The target is a PIN domain-containing protein from Bacillota: MRILIDTNVIMDIIQRREPFFADSYQAFRKAIENDVECLISASAATDIFYILRKAFQSAQKAKDRIEQLSQLVTFADVQSVDIHTALMRSMPDFEDAVVDAVAERNGASYILTRNIKDFAGSSVPAITPTEFLKK

The starting design is a 74-residue minibinder: NRDLLRQLIRYLRESRRRRRRSGSDESDERYRIILLYLLILLENLIDDDDDDDDEEIRRLIAEIRRELEDVDNR

This is the structural model for those sequences.
């Protein structure tokens, strides 16, 4: 099984964002325990770096954390075909449509996100950490 | 933060027991990923600069890094 993890769930874990940390931490733990292949969009890596660099006040600490993350998840390539696919989707946010296109092309079963409403109309079903823990 | 540290220690102990029972290549790879996950979480606790638990956390990090080297070299 493959899942694509939305940036916000990753940041819940790395920055211990309350009240979301517990469910996001446990959801990723469950994925590891069940040998679920976890993807993030490669474009998310620069977003995560920007957030961490500001939080740490250190580019090197942010890069070190990105390297650690790369050992836990696969950075899925974003290709021009994903942009074309996203343009055809009737979704509220174009960036989320690109995430959906990447998830679809990689055969992900779910997009793990807190923002179910933002994935209304997605090809790949969105699931929250709370819902994932119930499976 | 103490509650999280206790959860992570329990998880590490549980993961060691599961690995010892299984002994397969798949359980070794899963265990390696669990150790990497724990490392990121524990380093976050140090970066919060809570002096009360820093020494215990640093010792645990060093223990996990040694264990990762053993898993990676097998």
């Amino acid at each position: 099984m493959r899942i694509l993890i939305d940036t916000n769930v990753i940041m819940d874990i790395i920055q211990r964002r309350e009240p979301f940390f517990a469910d996001s931490y446990q959801a990723f733990r469950k994925a590891i325990e069940n040998d679920v292949e976890c993807l993030i969009s490669a474009s998310a890596a620069t977003d995560i770096f920007y957030i961490l660099r500001k939080a740490f006040q250190s580019a090197q600490k942010a890069k070190d954390r990105i390297e650690q993350l790369s050992q836990l998840v696969t950075f899925a390539d974003v290709q021009s075909v994903d942009i074309h696919t996203a343009l055809m989707r009737s979704m509220p946010d174009f960036e989320d449509a690109v995430v959906d296109a990447v998830a679809e092309r990689n055969g992900a079963s779910y997009i793990l996100t807190r923002n179910i409403k933002d994935f209304a109309g997605s090809s790949v079903p969105a699931i929250t950490p709370t819902e994932f823990l119930k499976k | 933060n103490r509650d999280l540290l206790r959860q992570l220690i329990r998880y590490l102990r549980e993961s060691r027991r599961r690995r010892r029972r299984s002994g397969s290549d798949e359980s070794d790879e899963r265990y390696r990923i669990i150790l990497l996950y724990l490392l990121i979480l524990l380093e976050n606790l140090i970066d919060d600069d809570d002096d009360d638990d820093d020494e215990e956390i640093r010792r645990l990090i060093a223990e996990i890094r040694r264990e990762l080297e053993d898993v990676d070299n097998r």

The site is mostly helical. The target presents a hydrophobic patch, including Ile13, Phe21, Tyr25, Phe28, Ile32 and Leu72, bordered by charged residues such as Arg16, Arg29, Glu33, Asp35 and Arg65. The binder meets it mainly through its first two helices.

All structures and binding outcomes here are computed predictions, not measurements. Each design is made from the best so far, the incumbent, and compared with it.

## Design 1: I34F+I40W+N44T

Binder Ile34 touches target Ile32, and Ile40 lies against target Arg65 and Gln68. Binder Asn44 hydrogen-bonds to target Arg65 and the Ile14 backbone. The substitutions are expected to reduce affinity. Although the tryptophan reaches into the hydrophobic patch, threonine lacks the asparagine's hydrogen bonds, which may outweigh the added packing.

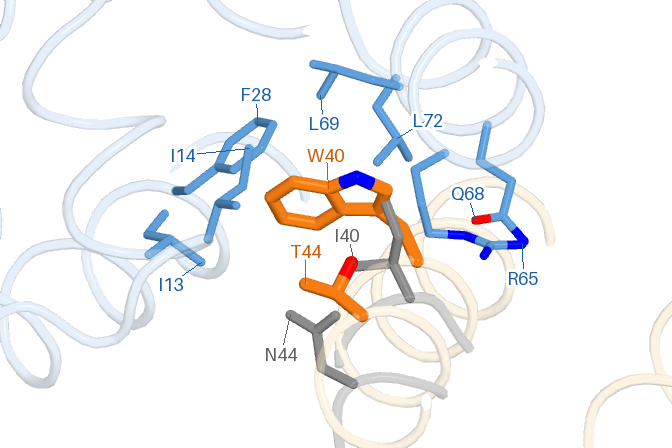
I40W+N44T near target Ile14, Phe28, Arg65 and Gln68, with old side chains gray, new ones orange and target residues blue. In every panel, a dashed line is a polar contact in that particular model; some don't hold up in repeat predictions, and the text doesn't count them.

## Design 2: L4F+L36M+L41K

Binder Leu4 touches target Phe21, Leu36 meets target Gln71, and Leu41 rests on target Phe21 and Tyr25. The modelled interface deteriorates sharply, and the binder cannot be placed reliably. A charged lysine against aromatic rings is a plausible cause, though it is not tested alone.

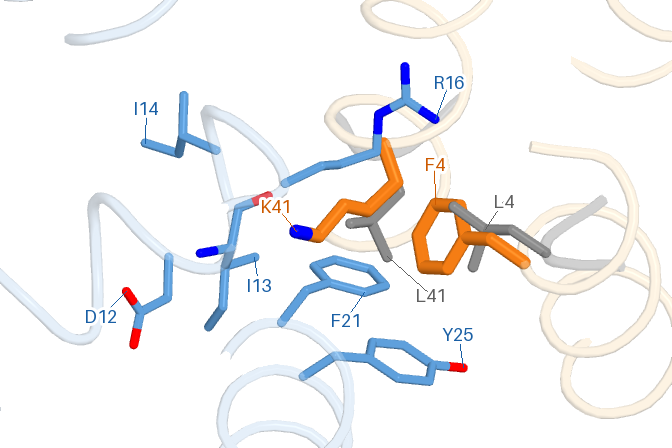
L41K+L4F laid onto the incumbent's pose, near target Arg16, Phe21 and Tyr25.

## Design 3: N1L+L4A+L8A+L41M

Binder Asn1 hydrogen-bonds to target Arg16, while the three leucines cover target Phe21 and Tyr25. A large loss of affinity is expected, and no dependable pose emerges. The alanines are probably too short to cover those rings.

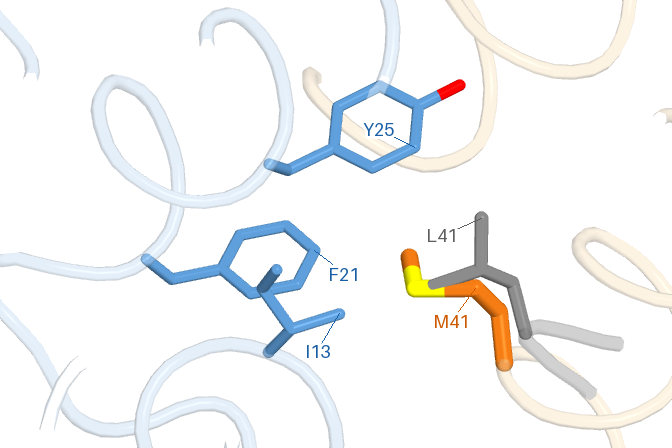
L41M beside target Ile13, Phe21 and Tyr25.

## Design 4: L4F+L39I+I40M+E43D

Binder Leu4 contacts target Phe21, Ile40 meets target Arg65 and Gln68, and Glu43 hydrogen-bonds to that glutamine. Binder Leu39 has no steady partner. The modelled interface improves, making this the incumbent.

Binder Phe4 spans target Phe21 and Tyr25, and Met40 reaches target Ile14 and Leu72. Binder Asp43 keeps the glutamine bond and adds a backbone hydrogen bond to target Arg65, while Ile39 only grazes the target. A broader ring and a flexible hydrophobic chain may fill the surface better, but no substitution can be credited alone.

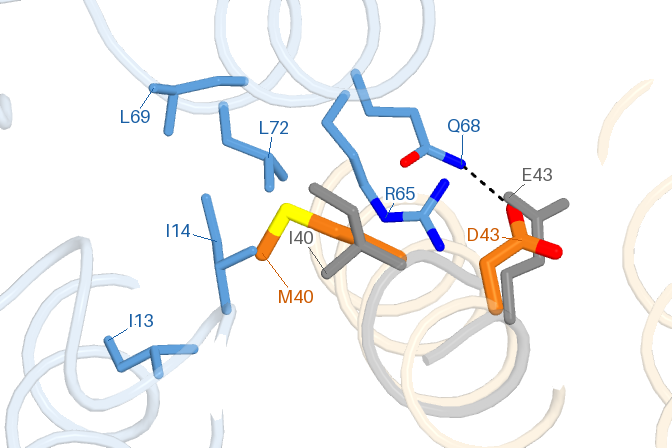
I40M+E43D beside target Ile14, Arg65, Gln68 and Leu72.

## Design 5: R30Y+I33F+D43G

Binder Arg30 contacts target Glu33 and forms a salt bridge with target Asp35. Binder Ile33 touches target Ile32, and Asp43 bonds to target Arg65 and Gln68. These changes are expected to reduce affinity greatly, and the pose becomes uncertain. Losing polar anchors while putting glycine in a helix may explain it.

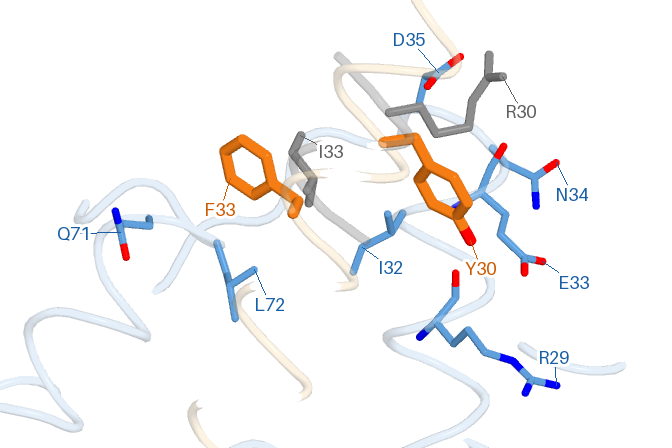
I33F+R30Y laid onto the incumbent's pose, near target Ile32, Glu33 and Asp35.

## Design 6: E26V+R30P+Y37L

Binder Glu26 has no steady contact, and Arg30 pairs with target Asp35. Binder Tyr37 nestles among target Ile13, Tyr25, Phe28, Arg29, Ile32 and Leu72, hydrogen-bonding to the Tyr25 backbone. The modelled interface deteriorates. Leucine fills only part of this pocket and cannot make that bond, while proline forfeits the salt bridge. Either loss could matter.

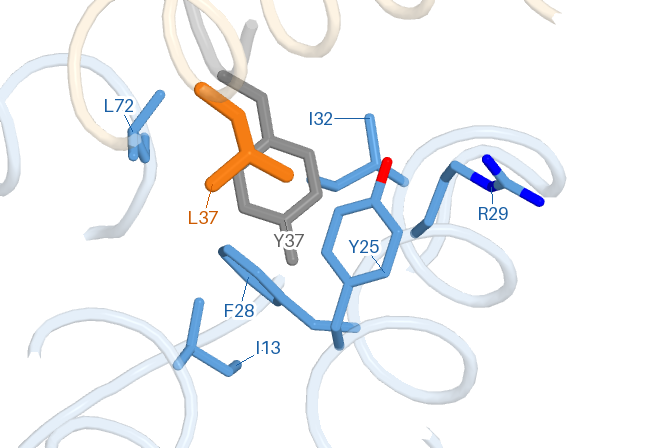
Y37L among target Tyr25, Phe28, Ile32 and Leu72.

## Design 7: L36Q+I39W

On binder helix 2, Leu36 leans on target Gln71 and Ile39 brushes target Gln68. Predicted affinity falls steeply, with no trustworthy pose to inspect. Glutamine may remove useful hydrophobic packing, or tryptophan may crowd the interface.

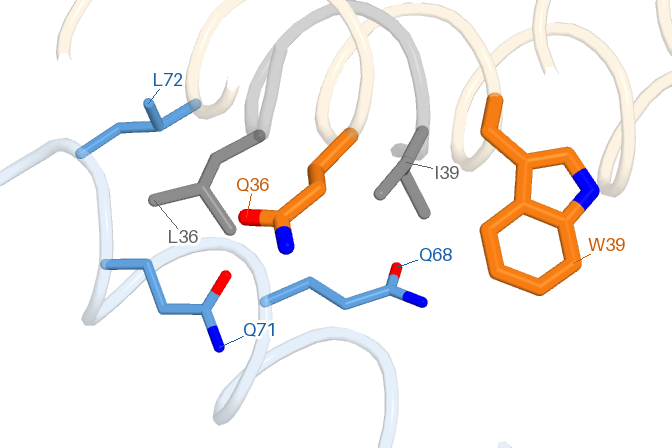
L36Q+I39W beside target Gln68, Gln71 and Leu72.

## Design 8: R10D+Y11W

On binder helix 1, Arg10 has no lasting contact, while Tyr11 lies against target Arg29 and Glu33 and hydrogen-bonds to the latter. The pair is expected to enhance affinity and is carried forward. Tryptophan keeps the same partners and aspartate gains none, so contacts do not explain the gain. A larger ring, or less positive charge near target Arg29, might help.

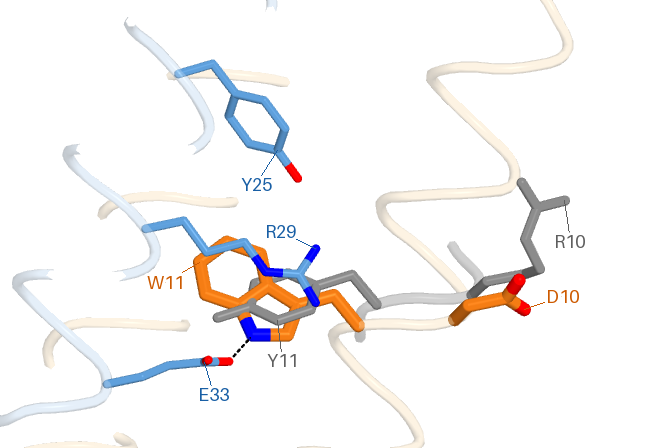
Y11W+R10D near target Tyr25, Arg29 and Glu33.

## Design 9: R19W+D47E+E63A

Binder Asp47 forms a salt bridge with target Arg65, whereas binder Arg19 and Glu63 make no steady contact. The modelled interface improves, and all three substitutions are kept. Binder Glu47 now pairs with target Lys61 and rests against target Phe56. Its longer reach is a likely contributor, although the other two, still without partners, could act indirectly.

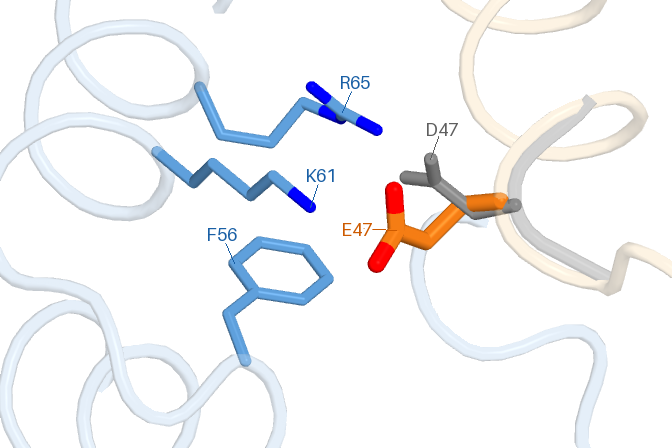
D47E beside target Phe56, Lys61 and Arg65.

## Design 10: L8M+E26I+Y37W

Binder Leu8 touches target Tyr25, Glu26 now sits near the like-charged target Asp35, and Tyr37 fills its pocket. The result is a severe deterioration of the modelled interface. Methionine keeps its contact and isoleucine has none. Tryptophan reaches toward target Ile10, Leu69 and Val73 but loses the backbone hydrogen bond. Helix 1 contacts also shift, suggesting that the bulkier ring disturbs the fit.

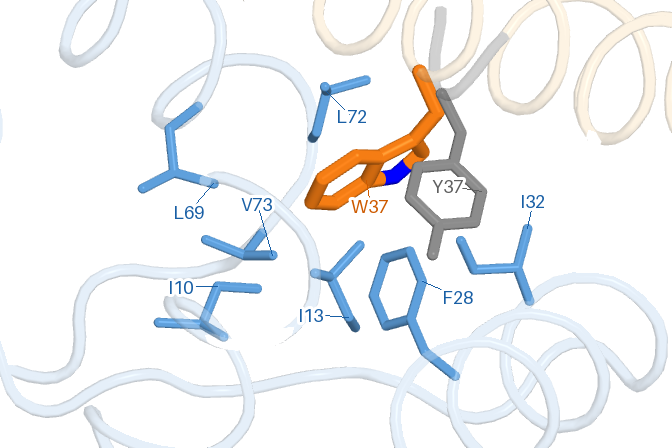
Y37W among target Ile10, Phe28, Leu69 and Val73.

## Design 11: N1S+I33M+N44I

Binder Asn1 bonds to target Arg16, Ile33 touches target Ile32, and Asn44 bonds to target Arg65 and the Ile13 backbone. Expected affinity is about the same, so the incumbent stays. Serine barely reaches its partner, methionine moves to target Leu72, and isoleucine lies against target Ile14 and Arg16. New packing may offset the lost hydrogen bonds.

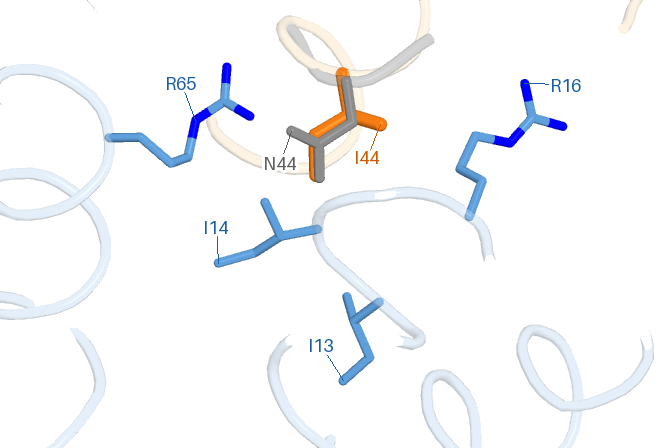
N44I beside target Ile13, Ile14, Arg16 and Arg65.

## Design 12: L8R+W11F+R18T+Y37R

Binder Leu8 touches target Tyr25, Trp11 meets target Arg29 and Glu33, Arg18 grazes that glutamate, and Tyr37 occupies the pocket. This design is expected to reduce affinity drastically and yields no reliable pose. Putting arginines against hydrophobic surface, close to target Arg29, is probably costly.

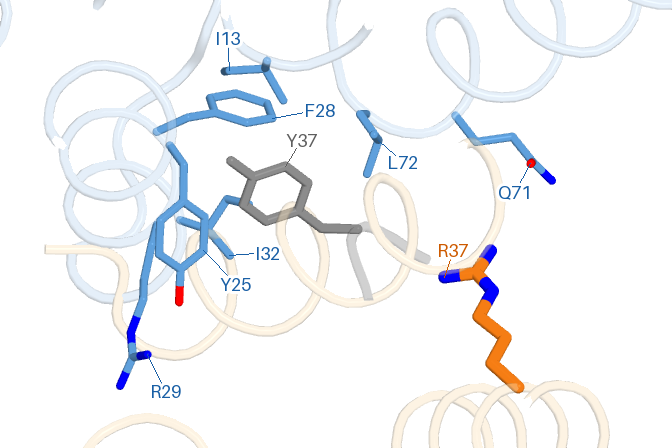
Y37R laid onto the incumbent's pose, among target Tyr25, Phe28, Arg29 and Ile32.

## Design 13: Q7D+S27T

Binder Gln7 hydrogen-bonds to target Tyr25, while binder Ser27 has no regular partner. The modelled interface holds level, and neither substitution is kept. Aspartate retains the bond and adds a salt bridge to target Arg29, but binder Trp11 loses packing against target Glu33. An exposed ion pair may barely repay the cost of shedding water.

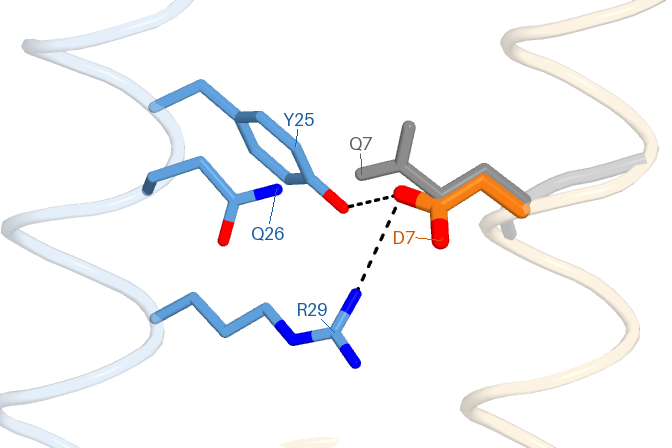
Q7D beside target Tyr25, Gln26 and Arg29.

## Design 14: D43P+L45Y

Binder Asp43 hydrogen-bonds to target Gln68, and Leu45 skims target Arg16. Reduced affinity is expected. Tyrosine adds little, proline makes no steady contact, and the neighbouring binder Asn44 loses its hydrogen bonds. Proline probably distorts this stretch of helix 2.

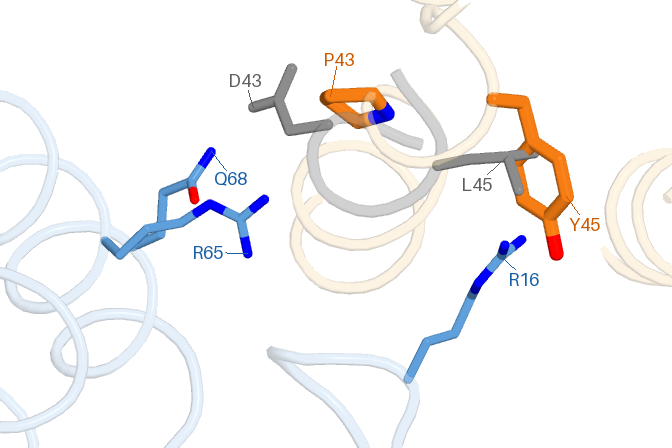
D43P+L45Y near target Arg16, Arg65 and Gln68.

## Design 15: D3A+Q7D+E26Q

Binder Asp3 has no steady partner, Gln7 bonds to target Tyr25, and Glu26 lies against target Asp35. Predicted affinity hardly moves, leaving the incumbent in place. Binder Asp7 again pairs with target Arg29, and the new glutamine replaces a like-charge contact with a hydrogen bond. These peripheral contacts seem to contribute little.

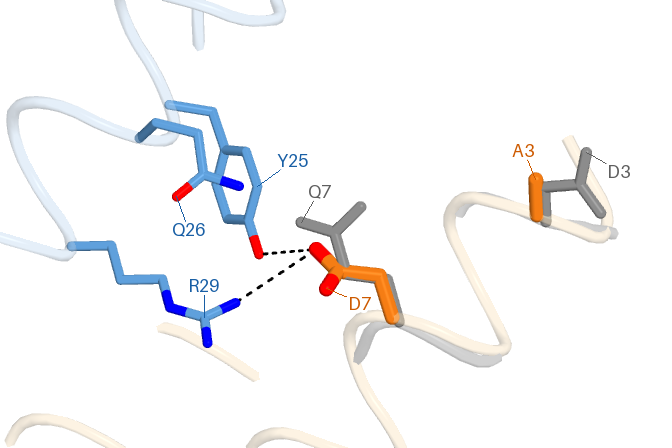
Q7D+D3A near target Tyr25, Gln26 and Arg29.

## Design 16: Q7D+E26Q

Binder Gln7 and Glu26, beside target Tyr25 and Asp35 respectively, now change while binder Asp3 stays. The modelled interface is about as good as before, and the incumbent remains. The same salt bridge and hydrogen bond appear, so D3A is unlikely to be masking a benefit in the previous design.

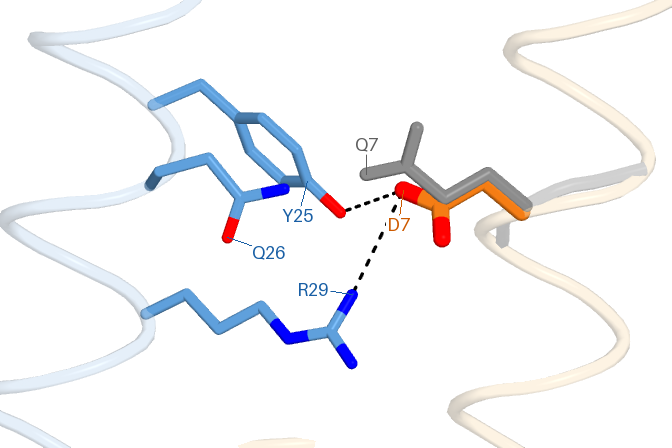
Q7D with target Tyr25, Gln26 and Arg29.

## Design 17: N1Y+Y37D

Binder Asn1 bonds to target Arg16, and Tyr37 to the target Tyr25 backbone within the pocket. The modelled interface deteriorates greatly. The new tyrosine finds no steady partner, and aspartate keeps only target Phe28, Ile32 and Leu72. A short, charged side chain in a hydrophobic pocket is the likely problem.

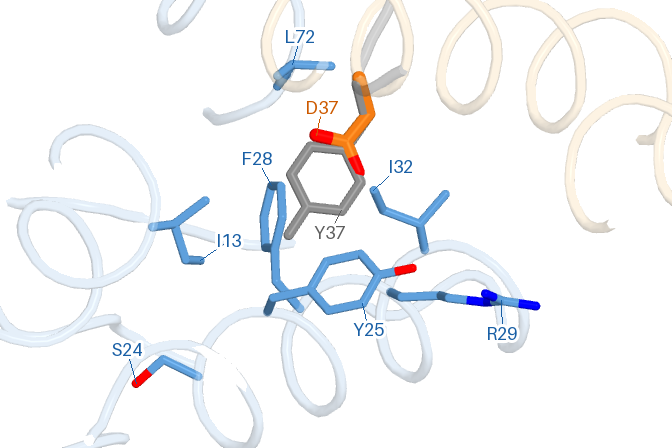
Y37D among target Tyr25, Phe28, Ile32 and Leu72.

## Design 18: Q7L+Y37M+N44S

Binder Gln7 and Tyr37 both hydrogen-bond to target Tyr25, while binder Asn44 bonds to target Ile13 and Arg65. The combination is expected to reduce affinity. Leucine and methionine touch target Tyr25 without bonding to it, and serine bonds to the target Ile14 backbone. Methionine also misses target Ile13 and Arg29, suggesting that hydrophobicity alone cannot replace tyrosine.

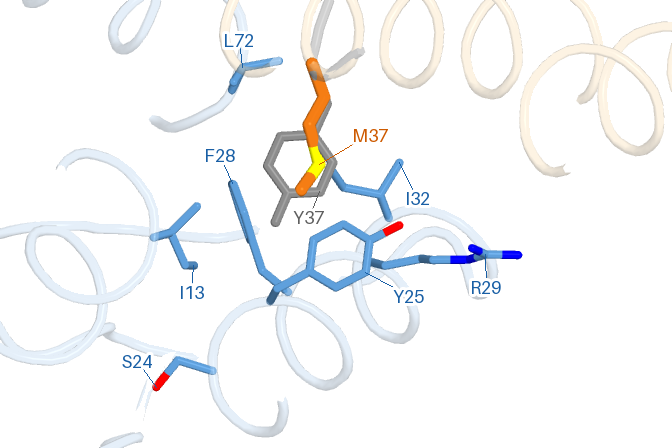
Y37M among target Ile13, Tyr25, Phe28 and Arg29.

## What the predictions favor

The best design combines designs 4, 8 and 9, carrying L4F+R10D+Y11W+R19W+L39I+I40M+E43D+D47E+E63A. Its interface is confidently modelled, and its predicted affinity is far above that of the start.

Its sequence is: NRDFLRQLIDWLRESRRRWRRSGSDESDERYRIILLYLIMLLDNLIEDDDDDDDEEIRRLIAAIRRELEDVDNR

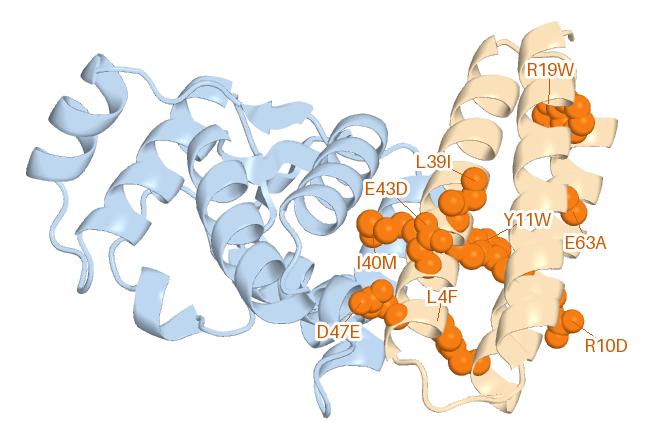
The final complex, with the target pale blue, the binder pale orange and side chains that differ from the start as orange spheres.

Above all, the predictions favor tyrosine at binder position 37, filling the hydrophobic pocket and bonding to the target backbone. Every design replacing it fares worse, though each carries other substitutions too. Around it, they favor hydrophobic binder residues: Phe4, Leu8 and Leu41 over the target's Phe21 and Tyr25 patch, Trp11 against target Arg29 and Glu33, Leu36 beside target Gln71, and Met40 between target Ile14 and Leu72.

At the rim, the favored binder pairs Arg30 with target Asp35, Asp43 with target Gln68, Glu47 with target Lys61 and Asp48 with target Arg16. Binder position 44 appears to accept either hydrogen bonding or hydrophobic packing, and extra polar contacts from positions 7 and 26 bring no clear predicted gain. The predictions disfavor designs that put charge on the hydrophobic patch, shrink the side chains covering it, or introduce proline or glycine into helix 2.